Engineer: The target is a bromodomain containing protein from Tritrichomonadida: MLSEFDKTWCQKLLTELNKMPITMPFRQPVDPIRDSAPNYLEVIKTPMDLSTMKKKLLGDEYQTVESFIDDIKLICDNAKLFNGPNSMYALICDDIMNEVQKQYCEKAESADQEWFRSLNRAIAELQEHMRSAPADVSLSFKDAPMPDLSKLSEDQIIQIESELGGGTIDTLEKKWMFLNESVRKKIMEISQ

The starting nanobody, numbered sequentially along the chain rather than by an antibody scheme, is: QVQLVESGGGLVQPGGSLRLSCAASGFIIRDSFMSWVRQAPGEGFEWVSSILGDYRLTDGDSAKGRFTTSRDDAKNTLYLQMSNLQPEDTGVYYCATVRLYPGRFTYDSWGQGTQVTVSS

Predicted complex (target, then binder):
């Protein structure tokens, strides 16, 4: 049985797939008459579609995230088998599976890990925004690079931590751009 | 009434370029799954590329890096930019609307086609 975090992740992925224009043919089961594919069920032994996956997910029929992803692969493999490996569907399915793999590779293992990853992304975006400031905007921290922490002695670390007012050297990289100029200057002097 | 009119074909030397146009009327081209399809002399139809909204799909091996599909929503016109053309690219190029079914697809509306000939 999936954890609540994993089940929520699967539900979000399924919602995103249903929004992609290229998944429109996979959102409901194949009906051989309606879809003019009369031999479909003779060729495809295990039909699958996004609506069936939603029912299985809500019914707790997936034991792992990997088994959920396997059903997406089954949708794609069925389309490739019925239409051929060189068909438009094969290329559409490759694109769907590439997006699914990308999201699975980016998936966090827990809500806590997702929170820290989200925080780190926000910090990186802020830093990039600050580096791209227009020329007529003066940001004093642009000209004060952080010193190389790998070469510091124990005494230098203690002195730097005293200037941080309760912070540790571990937090310096994160805080550097927000320290006032006099504190940065002192830290630079200590680091020499 | 749905109409698709291709233009921009012609004779070009190997390595040359052409830009095909497909003017659409009777429907909004941005809302449709649109394709370029070609037919070489004596051959069946071969899918070249598709576009739906901002999504583009191009035949990998034969057209990769050489053909680019685009759309001008204001002019309701589909384009195919072809570069580095080779004699194997010779044929009639059509634009068509596509309907995707779970098990197959159809081309619902077609233009009359425009001839592309690549020879020295």
């Amino acid at each position: 049985m999936l954890s609540e975090f994993d089940k929520t992740w699967c539900q979000k992925l399924l919602t995103e797939l249903n929004k992609m224009p290229i998944t429109m043919p996979f959102r409901q089961p194949v009906d051989p008459i309606r879809d003019s594919a009369p031999n479909y069920l003779e060729v495809i032994k295990t039909p699958m579609d996004l609506s069936t996956m939603k029912k299985k997910l809500l019914g707790d029929e997936y034991q792992t995230v990997e088994s959920f992803i396997d059903d997406i692969k089954l949708i794609c493999d069925n389309a490739k088998l019925f239409n051929g490996p060189n068909s438009m569907y094969a290329l559409i399915c490759d694109d769907i599976m590439n997006e699914v793999q990308k999201q699975y590779c980016e998936k966090a293992e827990s809500a806590d890990q997702e929170w820290f990853r989200s925080l780190n992304r926000a910090i990186a975006e802020l830093q990039e925004h600050m580096r791209s400031a227009p020329a007529d905007v003066s940001l004093s921290f642009k000209d004060a690079p952080m010193p190389d922490l790998s070469k510091l002695s124990e005494d230098q670390i203690i002195q730097i931590e005293s200037e941080l007012g309760g912070g540790t050297i571990d937090t310096l990289e994160k805080k550097w751009m927000f320290l006032n100029e006099s504190v940065r200057k002192k830290i630079m002097e200590i680091s020499q | 009434q749905v109409q698709l009119v291709e233009s921009g074909g012609g004779l070009v030397q190997p390595g040359g370029s052409l830009r095909l146009s497909c003017a659409a009327s009777g429907f909004i081209i941005r809302d449709s799954f649109m394709s370029w399809v070609r037919q070489a002399p004596g051959e069946g139809f071969e899918w070249v590329s598709s576009i739906l909204g901002d999504y583009r799909l191009t035949d990998g091996d034969s057209a990769k890096g050489r053909f680019t599909t685009s759309r001008d929503d204001a002019k309701n016109t589909l384009y195919l930019q072809m570069s580095n053309l080779q004699p194997e690219d010779t044929g009639v190029y059509y634009c068509a609307t596509v309907r995707l079914y779970p098990g197959r697809f159809t081309y619902d509306s077609w233009g009359q086609g425009t001839q592309v000939t690549v020879s020295s």

Analyst: Every structure and every change in binding here comes from computation, not measurement.

Engineer: Could Y to F at position 55, with Y to N at position 107, weaken the nanobody's interaction with the target?

Analyst: Yes, it likely weakens it greatly, so the starting design stays. The binder's Y55, in CDR2, lies against target I22 and D95 and hydrogen-bonds to D95, which phenylalanine cannot do. Y107, in CDR3, has no stable contact. The variant has no reliable predicted pose, and neither replacement can be singled out.

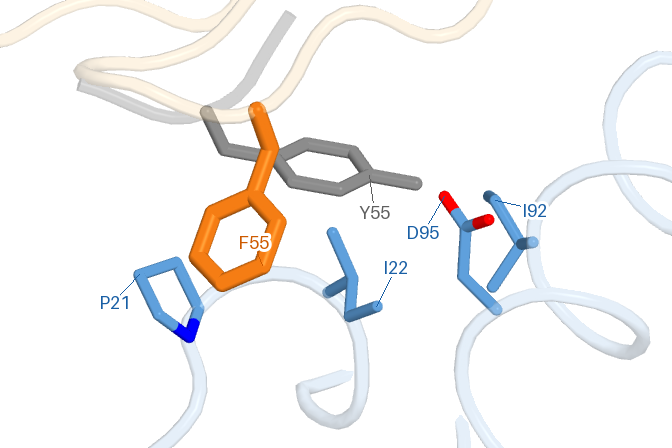
Y to F at position 55 near target P21, I22, I92 and D95, with the old side chain gray, the new one orange and the target's residues blue. In every panel, a dashed line is a polar contact in that particular model; the text goes by what most predictions agree on, which may be fewer bonds.

Engineer: Does S to Y at position 35, with P to K at position 102, raise, lower or preserve binding?

Analyst: It lowers predicted binding sharply, and both are dropped. The binder's S35, in CDR1, grazes target M88, while P102, in CDR3, rests on target V30 and D35. No dependable pose emerges. Tyrosine may be too bulky, or lysine may unsettle the loop.

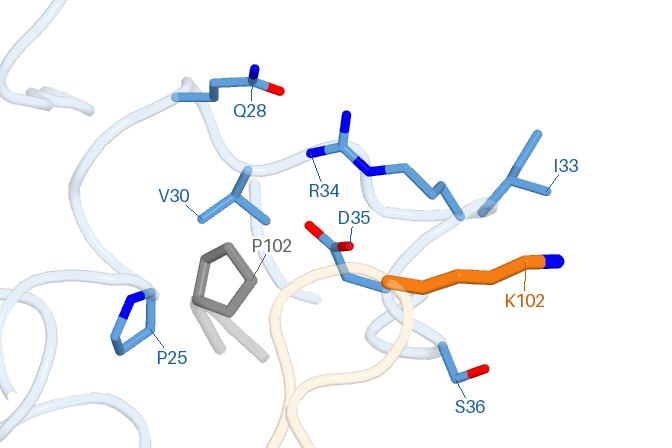
P to K at position 102, laid onto the earlier design's pose, near target Q28, V30 and D35.

Engineer: After P to V at position 102 alone, does the binder attach better?

Analyst: No, it should attach about as before, so proline stays. Valine keeps the contacts with target V30 and D35 and adds Q28. Another compact, nonpolar side chain seems to serve equally well.

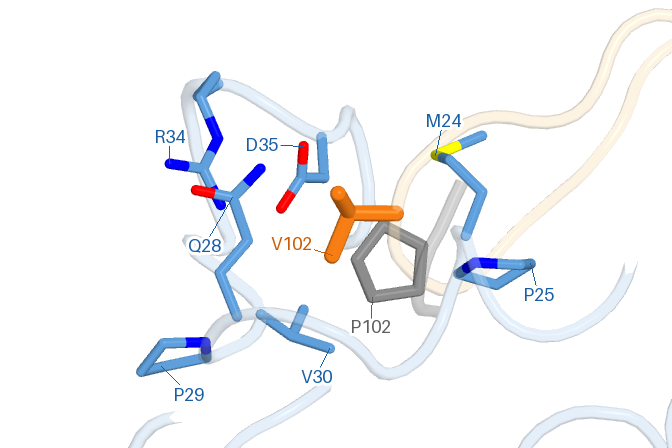
P to V at position 102, beside target Q28, V30 and D35.

Engineer: Could Y to L at position 101, with G to V at position 103, weaken the interaction?

Analyst: Unlikely; it should strengthen it, and this becomes the best design so far. In CDR3, L101 gives up tyrosine's contact with target D35 but keeps the backbone hydrogen bond to Y89. G103 offers only a backbone hydrogen bond to target N83; valine keeps that and nestles among V30, A37, Y40 and F82. Filling this largely hydrophobic pocket plausibly outweighs the losses, which include binder P102 against target V30 and binder R104 against target S36, though neither replacement is tested alone.

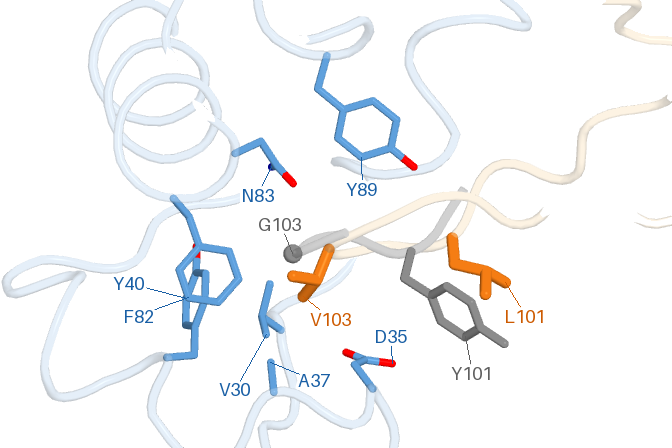
G to V at position 103 and Y to L at position 101, with target V30, A37, Y40, F82, N83 and Y89.

Engineer: What does I to L at position 29 do to binding?

Analyst: It is predicted to preserve it, and I29 stays. Neither side chain at this CDR1 position makes lasting contact with the target.

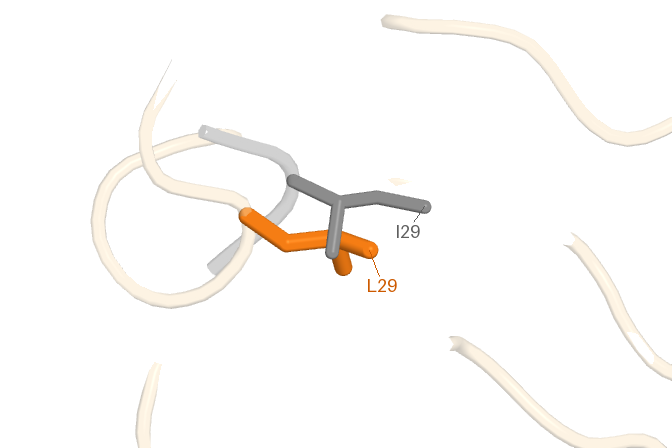
I to L at position 29, with no target residue close enough to draw.

Engineer: Does the binder attach better after Y to A at position 55 and L to I at position 100?

Analyst: No, the prediction is about as before, and neither is kept. Alanine loses the hydrogen bond to target D95 and only brushes D95 and I22. I100, in CDR3, meets target P25 and Y89 as leucine does. The binder's L52 shifts from target P21 to I22 and I92, perhaps compensating, while its V103 loses the bond to N83. The D95 bond thus looks dispensable here.

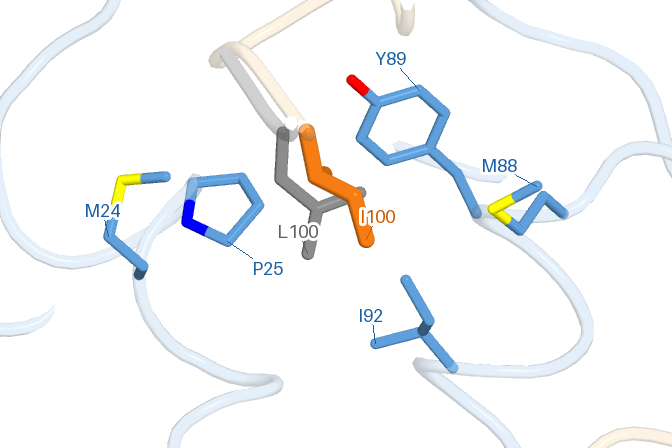
L to I at position 100, near target P25, Y89 and I92.

Engineer: Could P to L at position 102 weaken the interaction?

Analyst: Yes, it likely does, so proline remains. Leucine keeps target D35 and adds P25, so its contacts don't explain the drop. Since valine is tolerated in the starting design, this part of the loop may prefer compact residues.

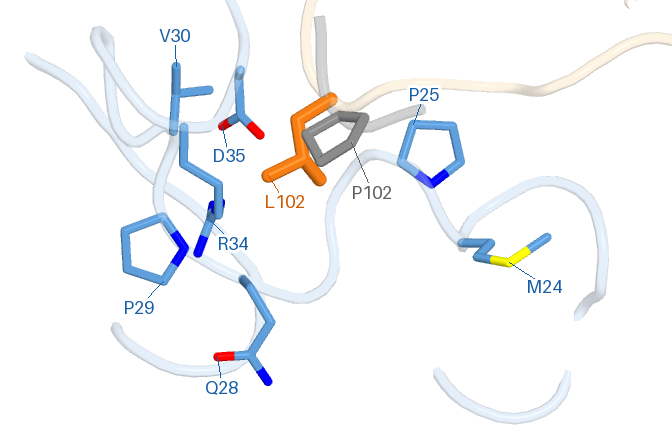
P to L at position 102, near target P25, V30 and D35.

Engineer: Indicate whether L to I at position 100, with Y to I at position 107, raises, lowers or preserves binding.

Analyst: It lowers it in the prediction, and both are discarded. I100 still meets target P25 and Y89, but I107 loses tyrosine's light touch on M88. The binder's Y55 and V103 also lose their hydrogen bonds to target D95 and N83. Both pairs that remove Y107 fare poorly, which casts suspicion on that change without isolating it.

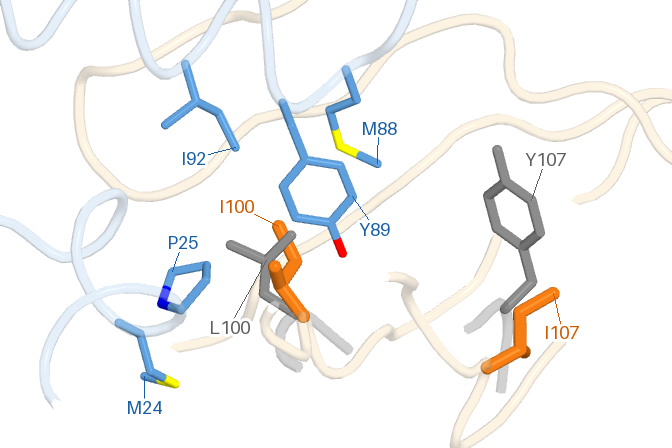
L to I at position 100 and Y to I at position 107, with target P25, M88 and Y89.

Engineer: Is attachment better after T to V at position 106?

Analyst: No, it is expected to be much the same, and T106 stays. Although it belongs to CDR3, this position holds no persistent target contact with either side chain.

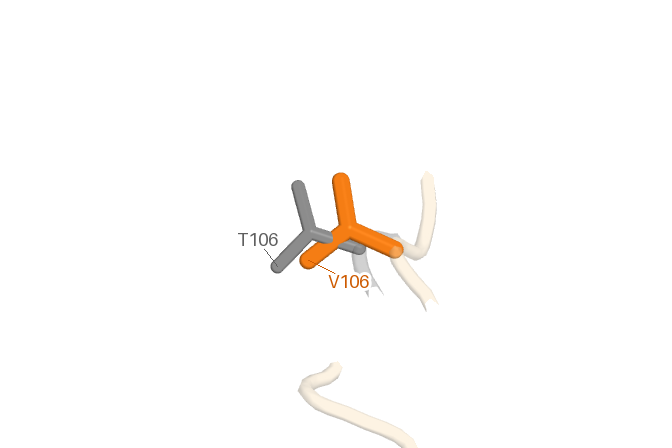
T to V at position 106, with no target residue near enough to show.

Engineer: Could V to E at position 103 weaken the interaction?

Analyst: Yes, it likely weakens it severely, so valine stays. No trustworthy pose is found. Valine sits among target V30, A37, Y40 and F82, and burying a charged carboxylate there would probably cost too much in lost hydration.

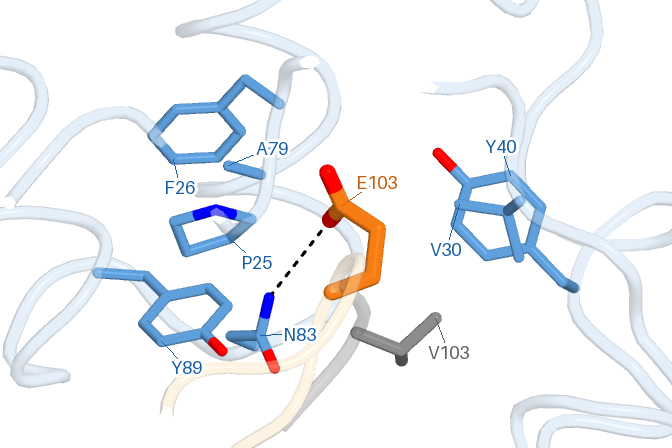
V to E at position 103, with target V30, Y40, N83 and Y89.

Engineer: Does F to P at position 105 raise, lower or preserve binding?

Analyst: It raises predicted binding by a large margin, making this the best design so far. Proline touches target M88 and Y89, as phenylalanine does, and the binder's R104 even loses its backbone hydrogen bond to Y89. The contacts don't account for the gain. Proline restricts the backbone, so it may hold CDR3 in a shape that suits the site.

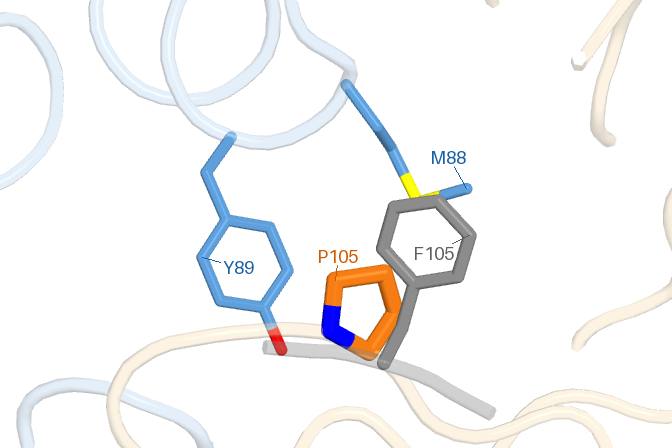
F to P at position 105, beside target M88 and Y89.

Engineer: After Y to D at position 55 and L to F at position 101, does the binder attach better?

Analyst: No, it should attach about as well, and neither carries forward. Aspartate loses tyrosine's contacts with target I22 and D95, while the binder's L52 moves onto I22. F101 retains the hydrogen bond to target Y89, which uses the backbone and so can survive different side chains.

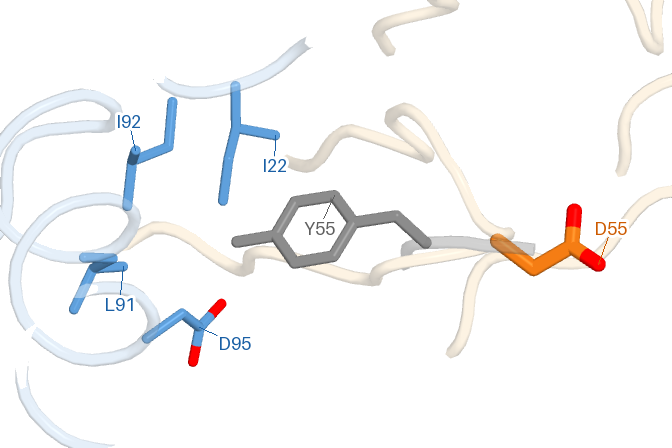
Y to D at position 55, near target I22, I92 and D95.

Engineer: Could V to L at position 98 weaken the interaction?

Analyst: Unlikely; it should stay similar, so V98 remains. The longer leucine, in CDR3, reaches target M88, which valine does not steadily contact. But the binder's F33 leaves M88 for P21, so one contact may simply be traded for another.

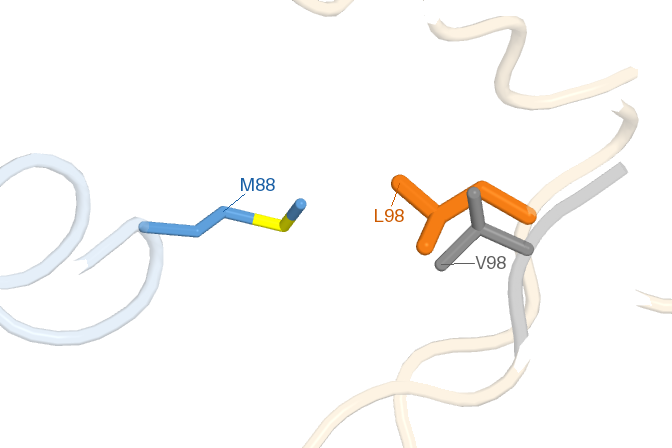
V to L at position 98, next to target M88.

Engineer: What happens to binding with S to I at position 35 and L to W at position 100?

Analyst: It is predicted to fall steeply, and both are dropped. The variant has no convincing pose. The binder's L100 fits against target I22, P25 and Y89, where tryptophan may be too large, and isoleucine adds bulk where serine skims target M88. Either could crowd the interface.

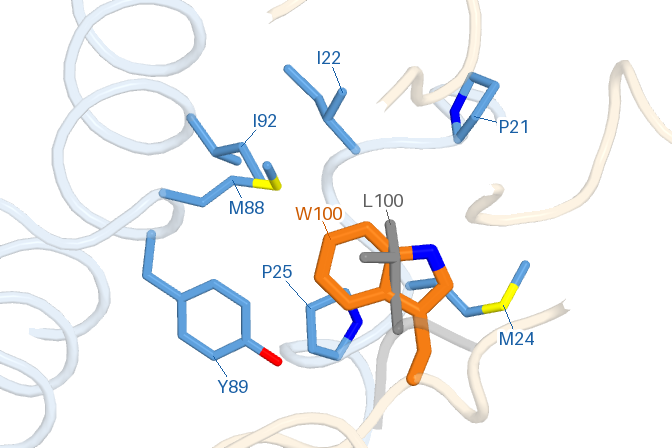
L to W at position 100, among target I22, P25, Y89 and I92.

Engineer: Does the binder attach better after S to R at position 50?

Analyst: No, it should attach far less well, so serine stays. S50, in CDR2, only grazes target M88. Arginine presses against it, while the binder's F33 loses M88 and its Y55 loses the bond to D95. A long, charged side chain probably disrupts the hydrophobic cluster around that methionine.

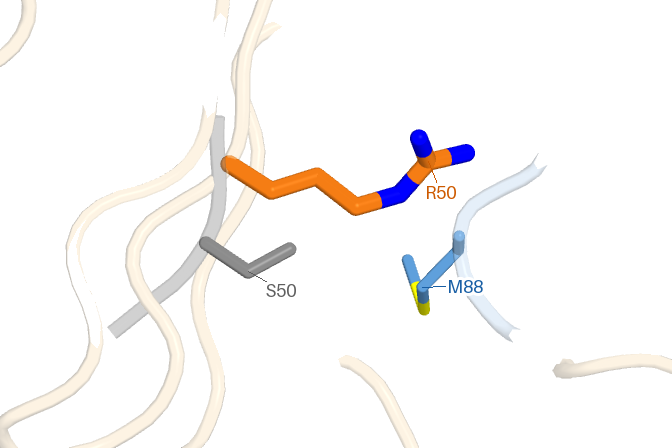
S to R at position 50, beside target M88.

Engineer: Could Y to W at position 55 weaken the interaction?

Analyst: Unlikely; it should stay similar, and tyrosine is retained. Tryptophan keeps target I22, adds I92 and still hydrogen-bonds to D95, although the binder's framework D61 loses its bond to target N86. There seems to be room for a larger ring but little reward.

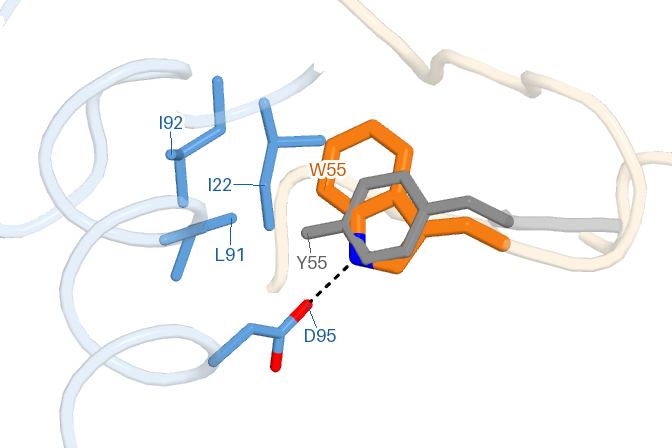
Y to W at position 55, with target I22, I92 and D95.

Engineer: Indicate what F to Y at position 33, with P to L at position 105, does to binding.

Analyst: It greatly lowers predicted binding, and neither is kept. In CDR1, F33 rests on target M88, whereas tyrosine leaves it and just brushes P21 and M24. L105 keeps M88 but loses Y89, and the binder's L52, L57 and D61 each lose a contact. The hydroxyl may suit this nonpolar patch poorly, or the loop may miss proline's stiffness; the pair cannot separate these.

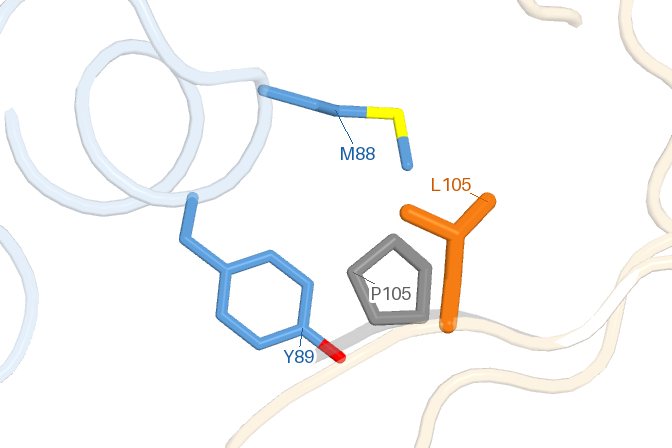
P to L at position 105, near target M88 and Y89.

Engineer: Is attachment better after V to M at position 103?

Analyst: No, it is expected to be far worse, so valine stays. Methionine keeps all of valine's contacts and adds target D35, while the binder's R104 loses its hydrogen bond to the backbone of target S36. Given glutamate's result too, the pocket seems to prefer a short, branched, nonpolar residue to a long, flexible one.

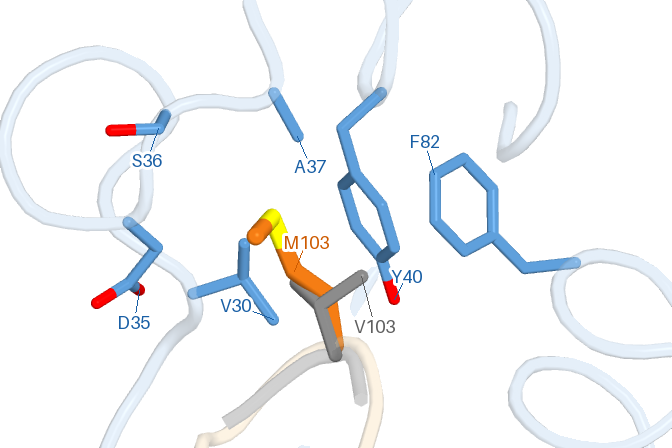
V to M at position 103, among target V30, D35, A37, Y40 and F82.

Engineer: Which design is best overall?

Analyst: The one with Y to L at position 101, G to V at position 103 and F to P at position 105. It is predicted to bind far better than the start, with moderate confidence in its interface: QVQLVESGGGLVQPGGSLRLSCAASGFIIRDSFMSWVRQAPGEGFEWVSSILGDYRLTDGDSAKGRFTTSRDDAKNTLYLQMSNLQPEDTGVYYCATVRLLPVRPTYDSWGQGTQVTVSS

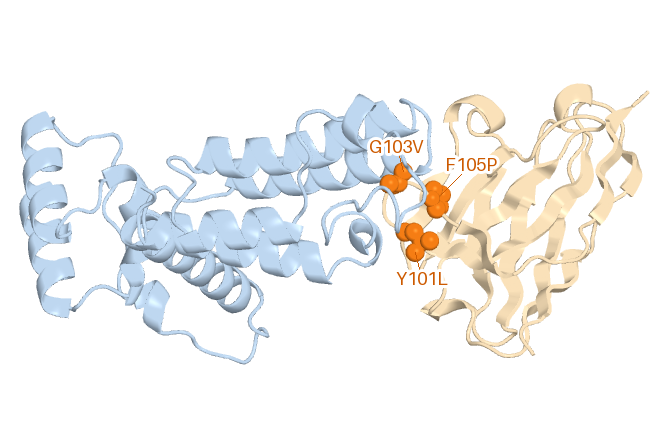
The whole final complex, with the target pale blue, the binder pale orange and the side chains that differ from the start as orange spheres.

Engineer: What does this target want from a binder?

Analyst: The predictions favor a compact, largely nonpolar CDR3. That means valine at 103 in the pocket of target V30, A37, Y40 and F82, proline at 105 against M88 and Y89, a small residue at 102, and something leucine-sized at 100. Hydrogen bonds involving backbone atoms link binder L101, V103 and R104 to target Y89, N83 and S36.

They also favor hydrophobic cover for the target's helical surface, with binder F33, W47 and Y107 around M88, L52 on P21, and L57 on L91 and I92. Position 55 appears tolerant, and the conservative replacements at 29 and 106 offer nothing. The predictions argue against charge or extra length at 103, leucine at 102, arginine at 50 and, less certainly because those replacements come in pairs, added bulk at 35 or 100.